A tryptophan on a helix, flanked by glutamates and further tryptophans, marks the site considered here on a VTC domain-containing protein from Cystobacterineae. The binder is a nanobody. Every structure and every verdict on binding below comes from computation, not experiment.

Target sequence: MNAPARTSPSPMSTPAPELDHERRFQPSREALENFLRDTRQWTHPRVYDASLPFSFTRTTYFDTEGLDFLGSCRAGRPQRLRLREYAGTVNLACPPVLTGTRYLEMKTSSGQRRTKIRASLSADEAAALLSGRPLPGESAAATLLRQVASSPVKPWVTAWYRRNTYANPDASVRITVDEELLFALPPEQSTAGEPAAPSRLLHRAPATLLEVKWQGDSPPWLEWLLWKLEPFETRGSKFEHGMRARLAGTPSRQ

Starting nanobody: EVQLVESGGGLVQPGGSLRLSCAASGRLSNVYFFGWFRQAPGKGRELVASIDVSNGDTYYPDSVEGRFTISRDNAKRMVYLQMNSLRAEDTAVYYCAALVRRGARRSYVYWGQGTQVTVSS

Predicted structure:
Amino acid sequence: MNAPARTSPSPMSTPAPELDHERRFQPSREALENFLRDTRQWTHPRVYDASLPFSFTRTTYFDTEGLDFLGSCRAGRPQRLRLREYAGTVNLACPPVLTGTRYLEMKTSSGQRRTKIRASLSADEAAALLSGRPLPGESAAATLLRQVASSPVKPWVTAWYRRNTYANPDASVRITVDEELLFALPPEQSTAGEPAAPSRLLHRAPATLLEVKWQGDSPPWLEWLLWKLEPFETRGSKFEHGMRARLAGTPSRQ
Amino acid sequence: EVQLVESGGGLVQPGGSLRLSCAASGRLSNVYFFGWFRQAPGKGRELVASIDVSNGDTYYPDSVEGRFTISRDNAKRMVYLQMNSLRAEDTAVYYCAALVRRGARRSYVYWGQGTQVTVSS
């Protein structure tokens, strides 16, 4: 494991705790609103960039030609290789622009336990991955890729969504709400400052996704609140959903 | 199945103290937290104290930290809430609760019927 194992959200300047537990939900609007209201004693919205209040994430999933990572999910040992990029805008009428923060990540899950390793990427490294080419040199990203994939990988599908994040003061609990989720063909480039809205749409997902992550033992206040969400708990992932959309057929033009 | 019966509510002046009791019965082996919630008129139920059955660790929101103390007597199957330095905004119905785990991802909360606490001069 050569890549940094930190799960700091961009554009954080301080290290965050390693969040090694995760539960995922697709709540009704009412259940989500009630949960967020009930957590406000303990969590606050996380401000990434006050000048860009609307935060978006572009996540491109990679797999081998033989779909080894998709196979791992179906076998109950999910491994997901992804390029994570961040974007923002001043209001929703304006196209979000990429910040230039980029991570190659391998995420592995077992039950509620999760591990994630990540490496920062330059624009050139991201462009290479997005065109299916090997990474040059001995960077942390090149090392991570060699450790997690024994066969060449290529980009298969990109998820685009708006993310709101909430955390407690020591960042040992993080709550994320992903909305406006869609899946598209992968982009060809990762250029900071450029509009990042995806094209070549495959599917718009109707669900709002709620993820709750924490370090170590869950705090009691969180346990008391999570029980209301249990009817909405899911095992599915954006990766699996996106791959289904990609493999089902050719998308309509946007 | 868990049954919870609260007692000890009443009228108290601001700055006063009150101790609530909760008698727990039934199948308690799967309880992993006991807690006290309160509900003021027009509001939802708010957690004010929690205790972990396995290790006795306690937890409080900022609104009551330093004023409220939860405790257990396991032999008597009692859960207590000591409330000190009471304020008008502490006026509410107080509920004892038990969080029970049934299976890997199944939890249930059992509630008492509640006891009224009124802080008024």

Numbering is sequential along each chain rather than by an antibody scheme, and substitutions always refer to the binder. At the start, the binder's F33, F37, L47, A97, L99 and V109 surround that tryptophan, the target's W224.

## Variant 1: Y32R and L99Y

Y32R in CDR1 and L99Y in CDR3 together give a better predicted binder, and both are kept. R32 turns a hydrogen bond to the target's E223 into a salt bridge. Y99 retains the leucine's packing against E223 and W224 and adds a hydrogen bond to E223. Both suit an exposed carboxylate, though their shares cannot be separated here.

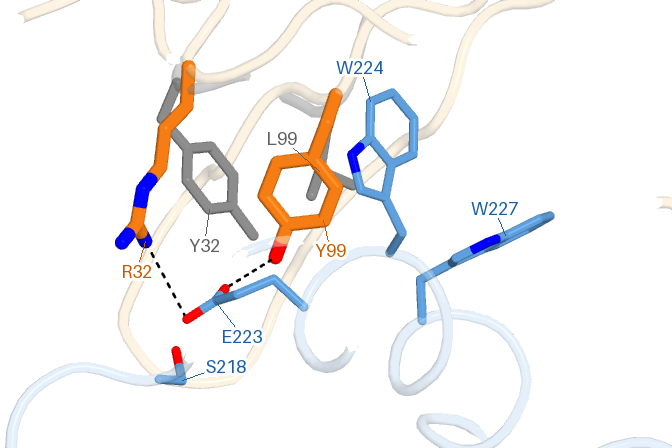
Y32R and L99Y near target E223 and W224, with old side chains gray, new ones orange and target residues blue. Here and below, any dashes link polar atoms that lie close in one sampled model; the discussion ignores those that don't recur across predictions.

## Variant 2: D52R

With D52R in CDR2, the nanobody is a poorer predicted binder than the best design so far. The aspartate makes no persistent target contact, and the arginine variant cannot be placed reliably, so contacts offer no explanation.

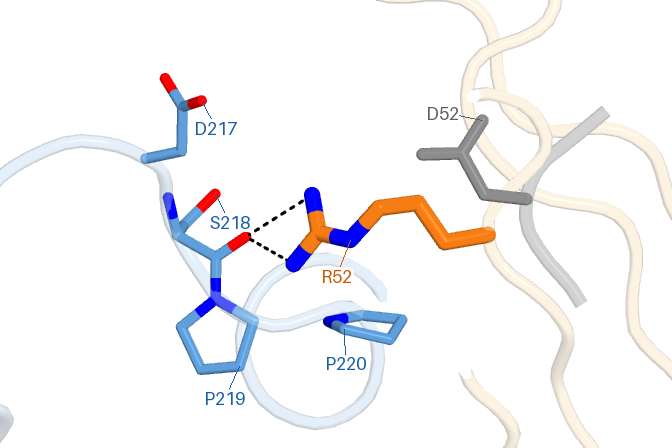
D52R beside target D217, S218 and P220.

## Variant 3: F34N and R105Y

Pairing F34N with R105Y yields a poorer predicted binder, with an uncertain pose. F34 only grazes the target's W224. R105 forms a salt bridge to the target's E233, which tyrosine cannot reproduce, although it also lies near the target's like-charged R23 and R235. Either substitution could be responsible.

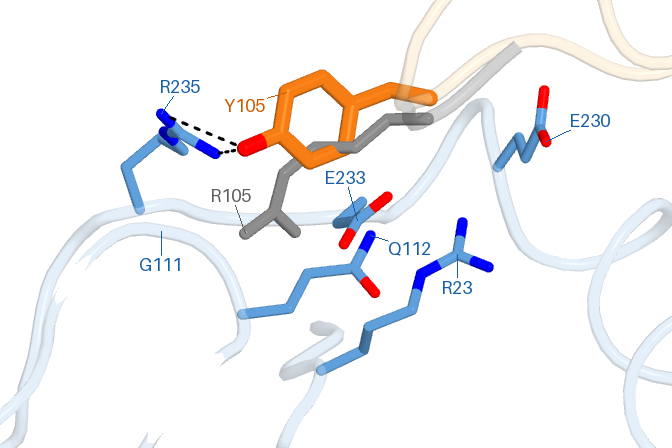
R105Y among target R23, E233 and R235.

## Variant 4: Y59F, A97K, Y99S and R106K

The combination of Y59F, A97K, Y99S and R106K is a far poorer predicted binder. No dependable pose emerges. Plausibly, lysine crowds the place where A97 meets the target's W224, and serine is too short to replace Y99, but neither effect is isolated.

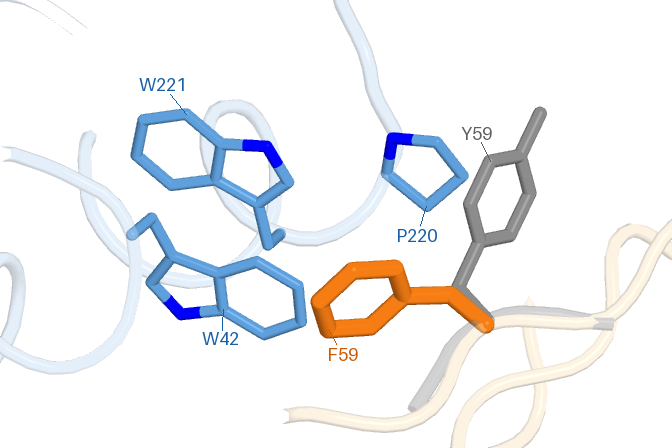
Y59F near target W42, P220 and W221, with the variant laid onto the earlier design's pose.

## Variant 5: Y59L

Y59L in CDR2 makes a far better predicted binder and is carried forward. Where the tyrosine rests against the target's P220, leucine lies against its W42 and W221, and the binder's E46 gains a hydrogen bond to the target's Q41. A compact, branched side chain probably fits these indole rings more comfortably.

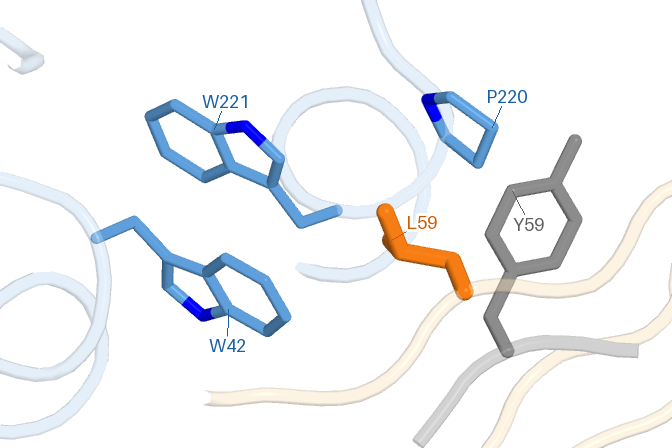
Y59L with target W42, P220 and W221.

## Variant 6: D57N, T58S, Y99F and V109L

Introducing D57N, T58S, Y99F and V109L produces a far poorer predicted binder that cannot be positioned with confidence. D57 and T58 have no lasting target contacts. Y99F removes a hydroxyl able to bond to the target's E223, and V109L enlarges a residue touching W224 and W227, so these are the more obvious suspects.

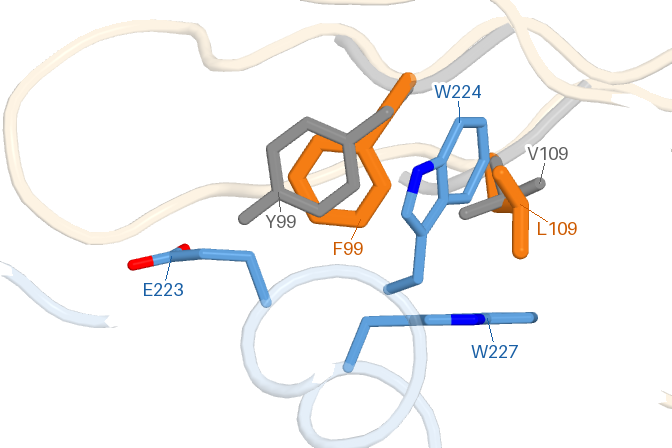
Y99F and V109L near target E223, W224 and W227, with the variant laid onto the earlier design's pose.

## Variant 7: F33W

On its own, F33W in CDR1 gives a far poorer predicted binder. The phenylalanine sits against the target's P220, E223 and W224. The larger ring may not be accommodated with its present neighbours, but the pose is too uncertain to tell.

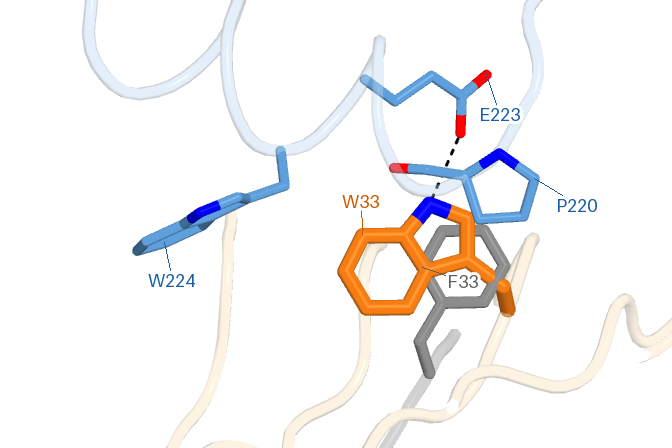
F33W against target P220, E223 and W224.

## Variant 8: V109M

The V109M variant is a far poorer predicted binder. Valine contacts the target's W224 and W227 from CDR3. Methionine is also hydrophobic, but longer and more flexible, and without a reliable pose the cause remains unclear.

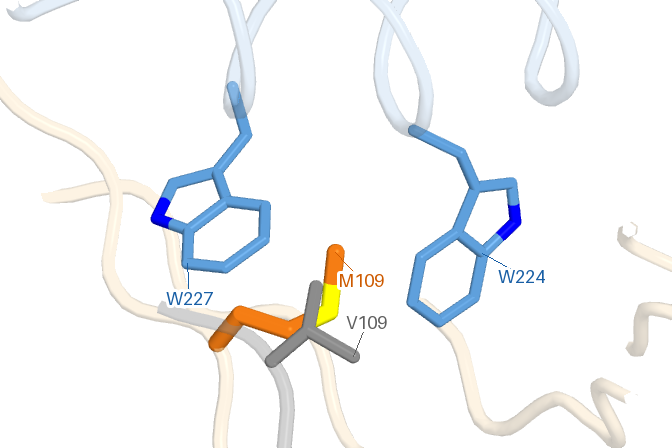
V109M beside target W224 and W227.

## Variant 9: Y99L

Restoring leucine through Y99L results in a poorer predicted binder. Packing against the target's E223 and W224 survives, but the hydrogen bond to E223 goes, as do those from the binder's E46 to target Q41 and from its S107 to target E230. Tyrosine therefore seems to contribute in its own right, and it stays.

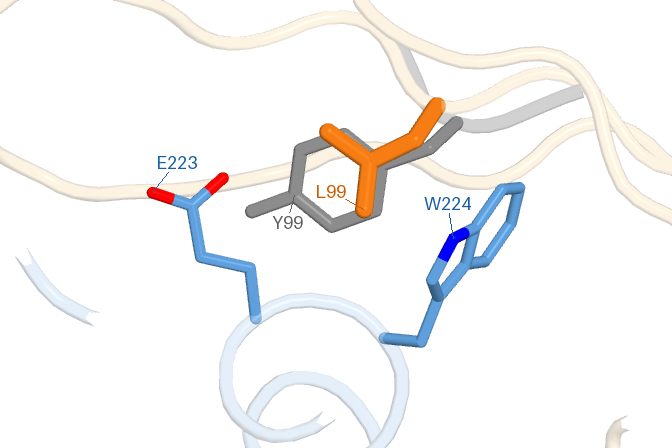
Y99L next to target E223 and W224.

## Variant 10: L28T, F33W, D52R and V109M

Together, L28T, F33W, D52R and V109M make a better predicted binder, which becomes the best design so far. W33 still meets the target's P220 and W224 and now hydrogen bonds to E223. R52 reaches the target's S218 backbone with a hydrogen bond and leans against P220. M109 keeps the valine's partners, while position 28 remains out of steady contact.

F33W, D52R and V109M each worsened the prediction alone, although D52R was tested before Y59L. The binder's L47, S50 and A97 now lose their contacts with W224, suggesting a small resettling that lets the larger side chains fit together. No single substitution can take the credit.

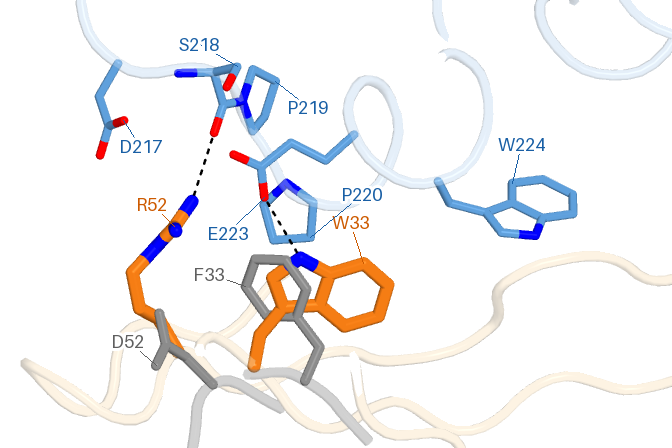
F33W and D52R along target S218, P220, E223 and W224.

## Variant 11: V53T, D57E and Y108S

Adding V53T, D57E and Y108S gives a better predicted binder, and all are retained. Positions 53 and 57 make no stable target contact, and position 108 only brushes the target's W227 before and after. Elsewhere, the binder's E46 packs against target Q41, and its R105 gains a backbone hydrogen bond to target R23. The benefit appears indirect.

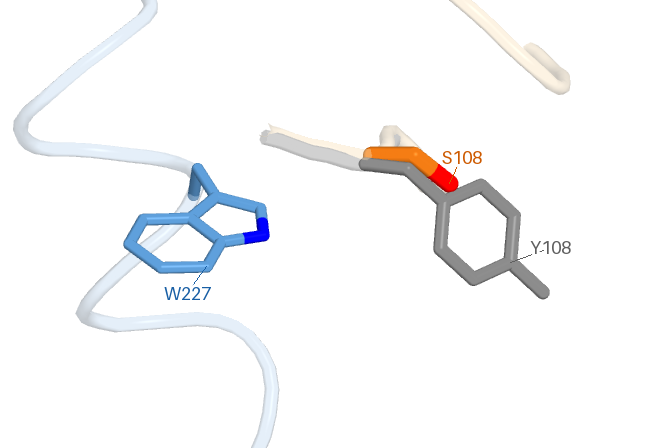
Y108S near target W227.

## Variant 12: R105S

R105S leaves an about equally good predicted binder and is not adopted. Serine replaces the salt bridge to the target's E233 with a hydrogen bond and gives up the arginine's other contacts. It also removes a positive charge near the target's R23 and R235, which may offset those losses.

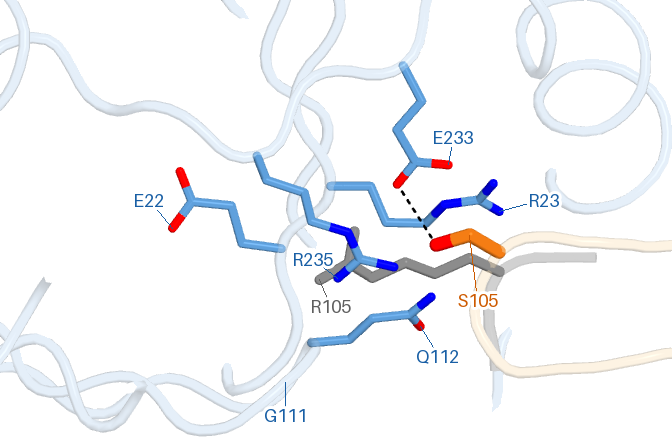
R105S among target R23, Q112, E233 and R235.

## Variant 13: S108F and M109L

A variant carrying S108F and M109L is a poorer predicted binder. Locally little changes: F108 only skims the target's W227, and L109 touches W224 and W227 as methionine does. However, the binder's E46 loses target Q41 and its R32 no longer packs against E223, hinting at a shift in the wider fit.

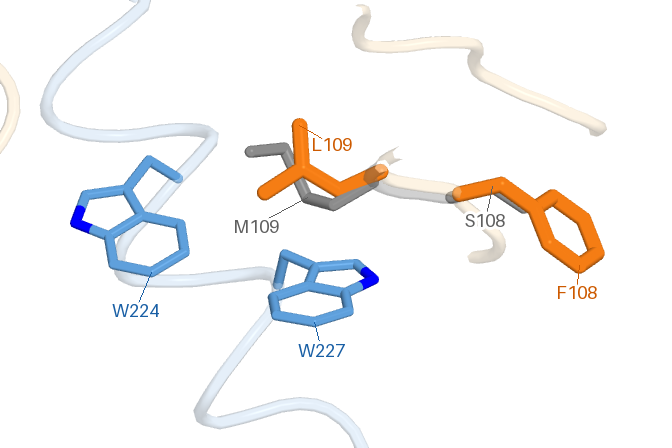
S108F and M109L beside target W224 and W227.

## Variant 14: R32I, W33N, L59Y and M109A

With R32I, W33N, L59Y and M109A, the design is a far poorer predicted binder and has no trustworthy pose. Isoleucine cannot form R32's salt bridges to the target's D217 and E223. Asparagine and alanine offer less surface to W224, and L59Y undoes an earlier gain. Any of these may contribute.

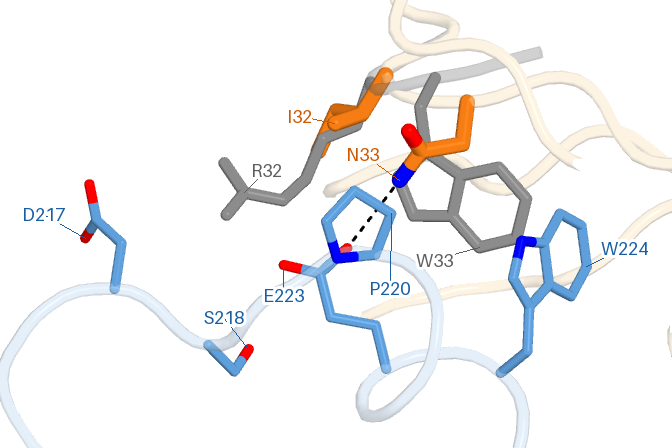
R32I and W33N near target D217, P220, E223 and W224.

## Variant 15: R32Y, W33N and S108Y

R32Y, W33N and S108Y combine into a far poorer predicted binder, whose placement is uncertain. As in the preceding variant, CDR1 loses both its charge facing the target's D217 and E223 and its ring against P220 and W224. That shared loss is a likely cause, though not an isolated one.

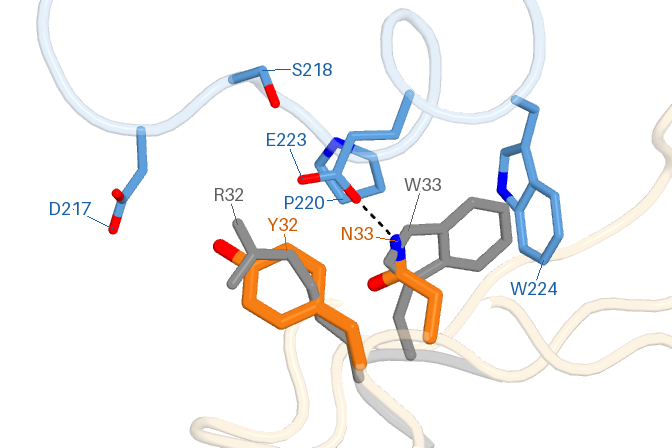
R32Y and W33N near target D217, P220, E223 and W224.

## Variant 16: A104T and S108G

The CDR3 substitutions A104T and S108G give a poorer predicted binder. The backbone hydrogen bond from position 104 to the target's Q112 disappears, while position 108 stays marginal. The binder's R102 gains a salt bridge to target E230, but its R101 loses one to E223. Threonine's branching or glycine's flexibility may reshape the loop.

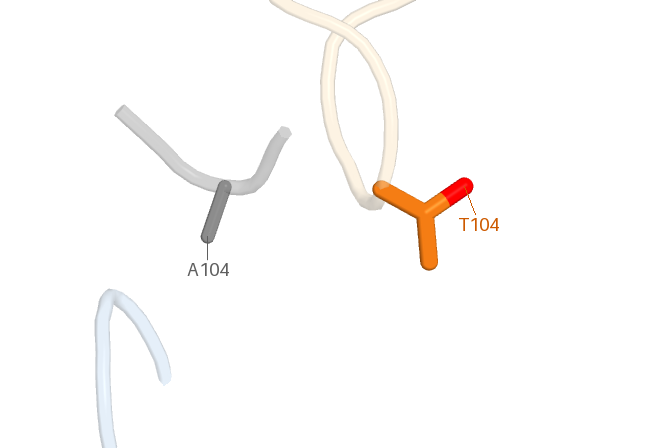
A104T, with the old binder laid onto the new pose and no target residue close enough to draw.

## What the predictions favor

The best design overall is variant 11, a far better predicted binder than the start, with a confidently modelled interface.

Final sequence: EVQLVESGGGLVQPGGSLRLSCAASGRTSNVRWFGWFRQAPGKGRELVASIRTSNGETLYPDSVEGRFTISRDNAKRMVYLQMNSLRAEDTAVYYCAAYVRRGARRSSMYWGQGTQVTVSS

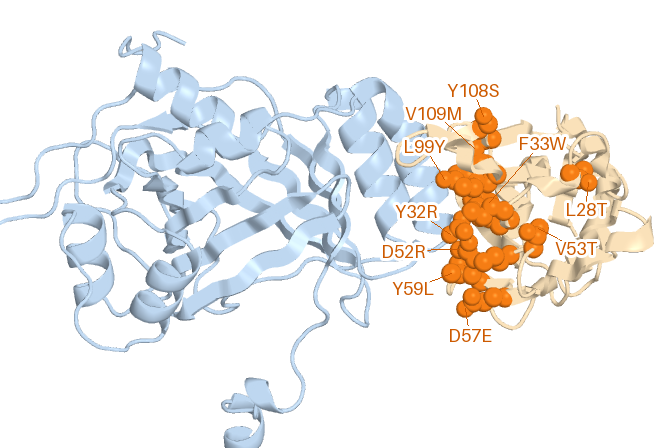
The final complex, with the target pale blue, the binder pale orange and side chains that differ from the start as orange spheres.

The predictions favor hydrophobic cover for the target's tryptophans. The binder's W33, F37, M109 and W111 surround W224, with M109 also reaching W227, while its L47 and L59 meet the target's W42 and W221. Leucine in place of tyrosine at 59 is the clearest single gain.

Around this core, the favored design answers acidic residues with positive charges and hydrogen-bond donors. Its R32, W33, Y99 and R101 converge on the target's E223, R52 bonds to the S218 backbone, and S107 bonds to E230. Position 105, facing mixed charges, accepts arginine or serine.

The predictions discourage stripping the charge and ring from positions 32 and 33, or returning position 99 to leucine. They also discourage enlarging 33 or 109 in isolation: W33 and M109 are favored only as part of a set that includes R52 and T28.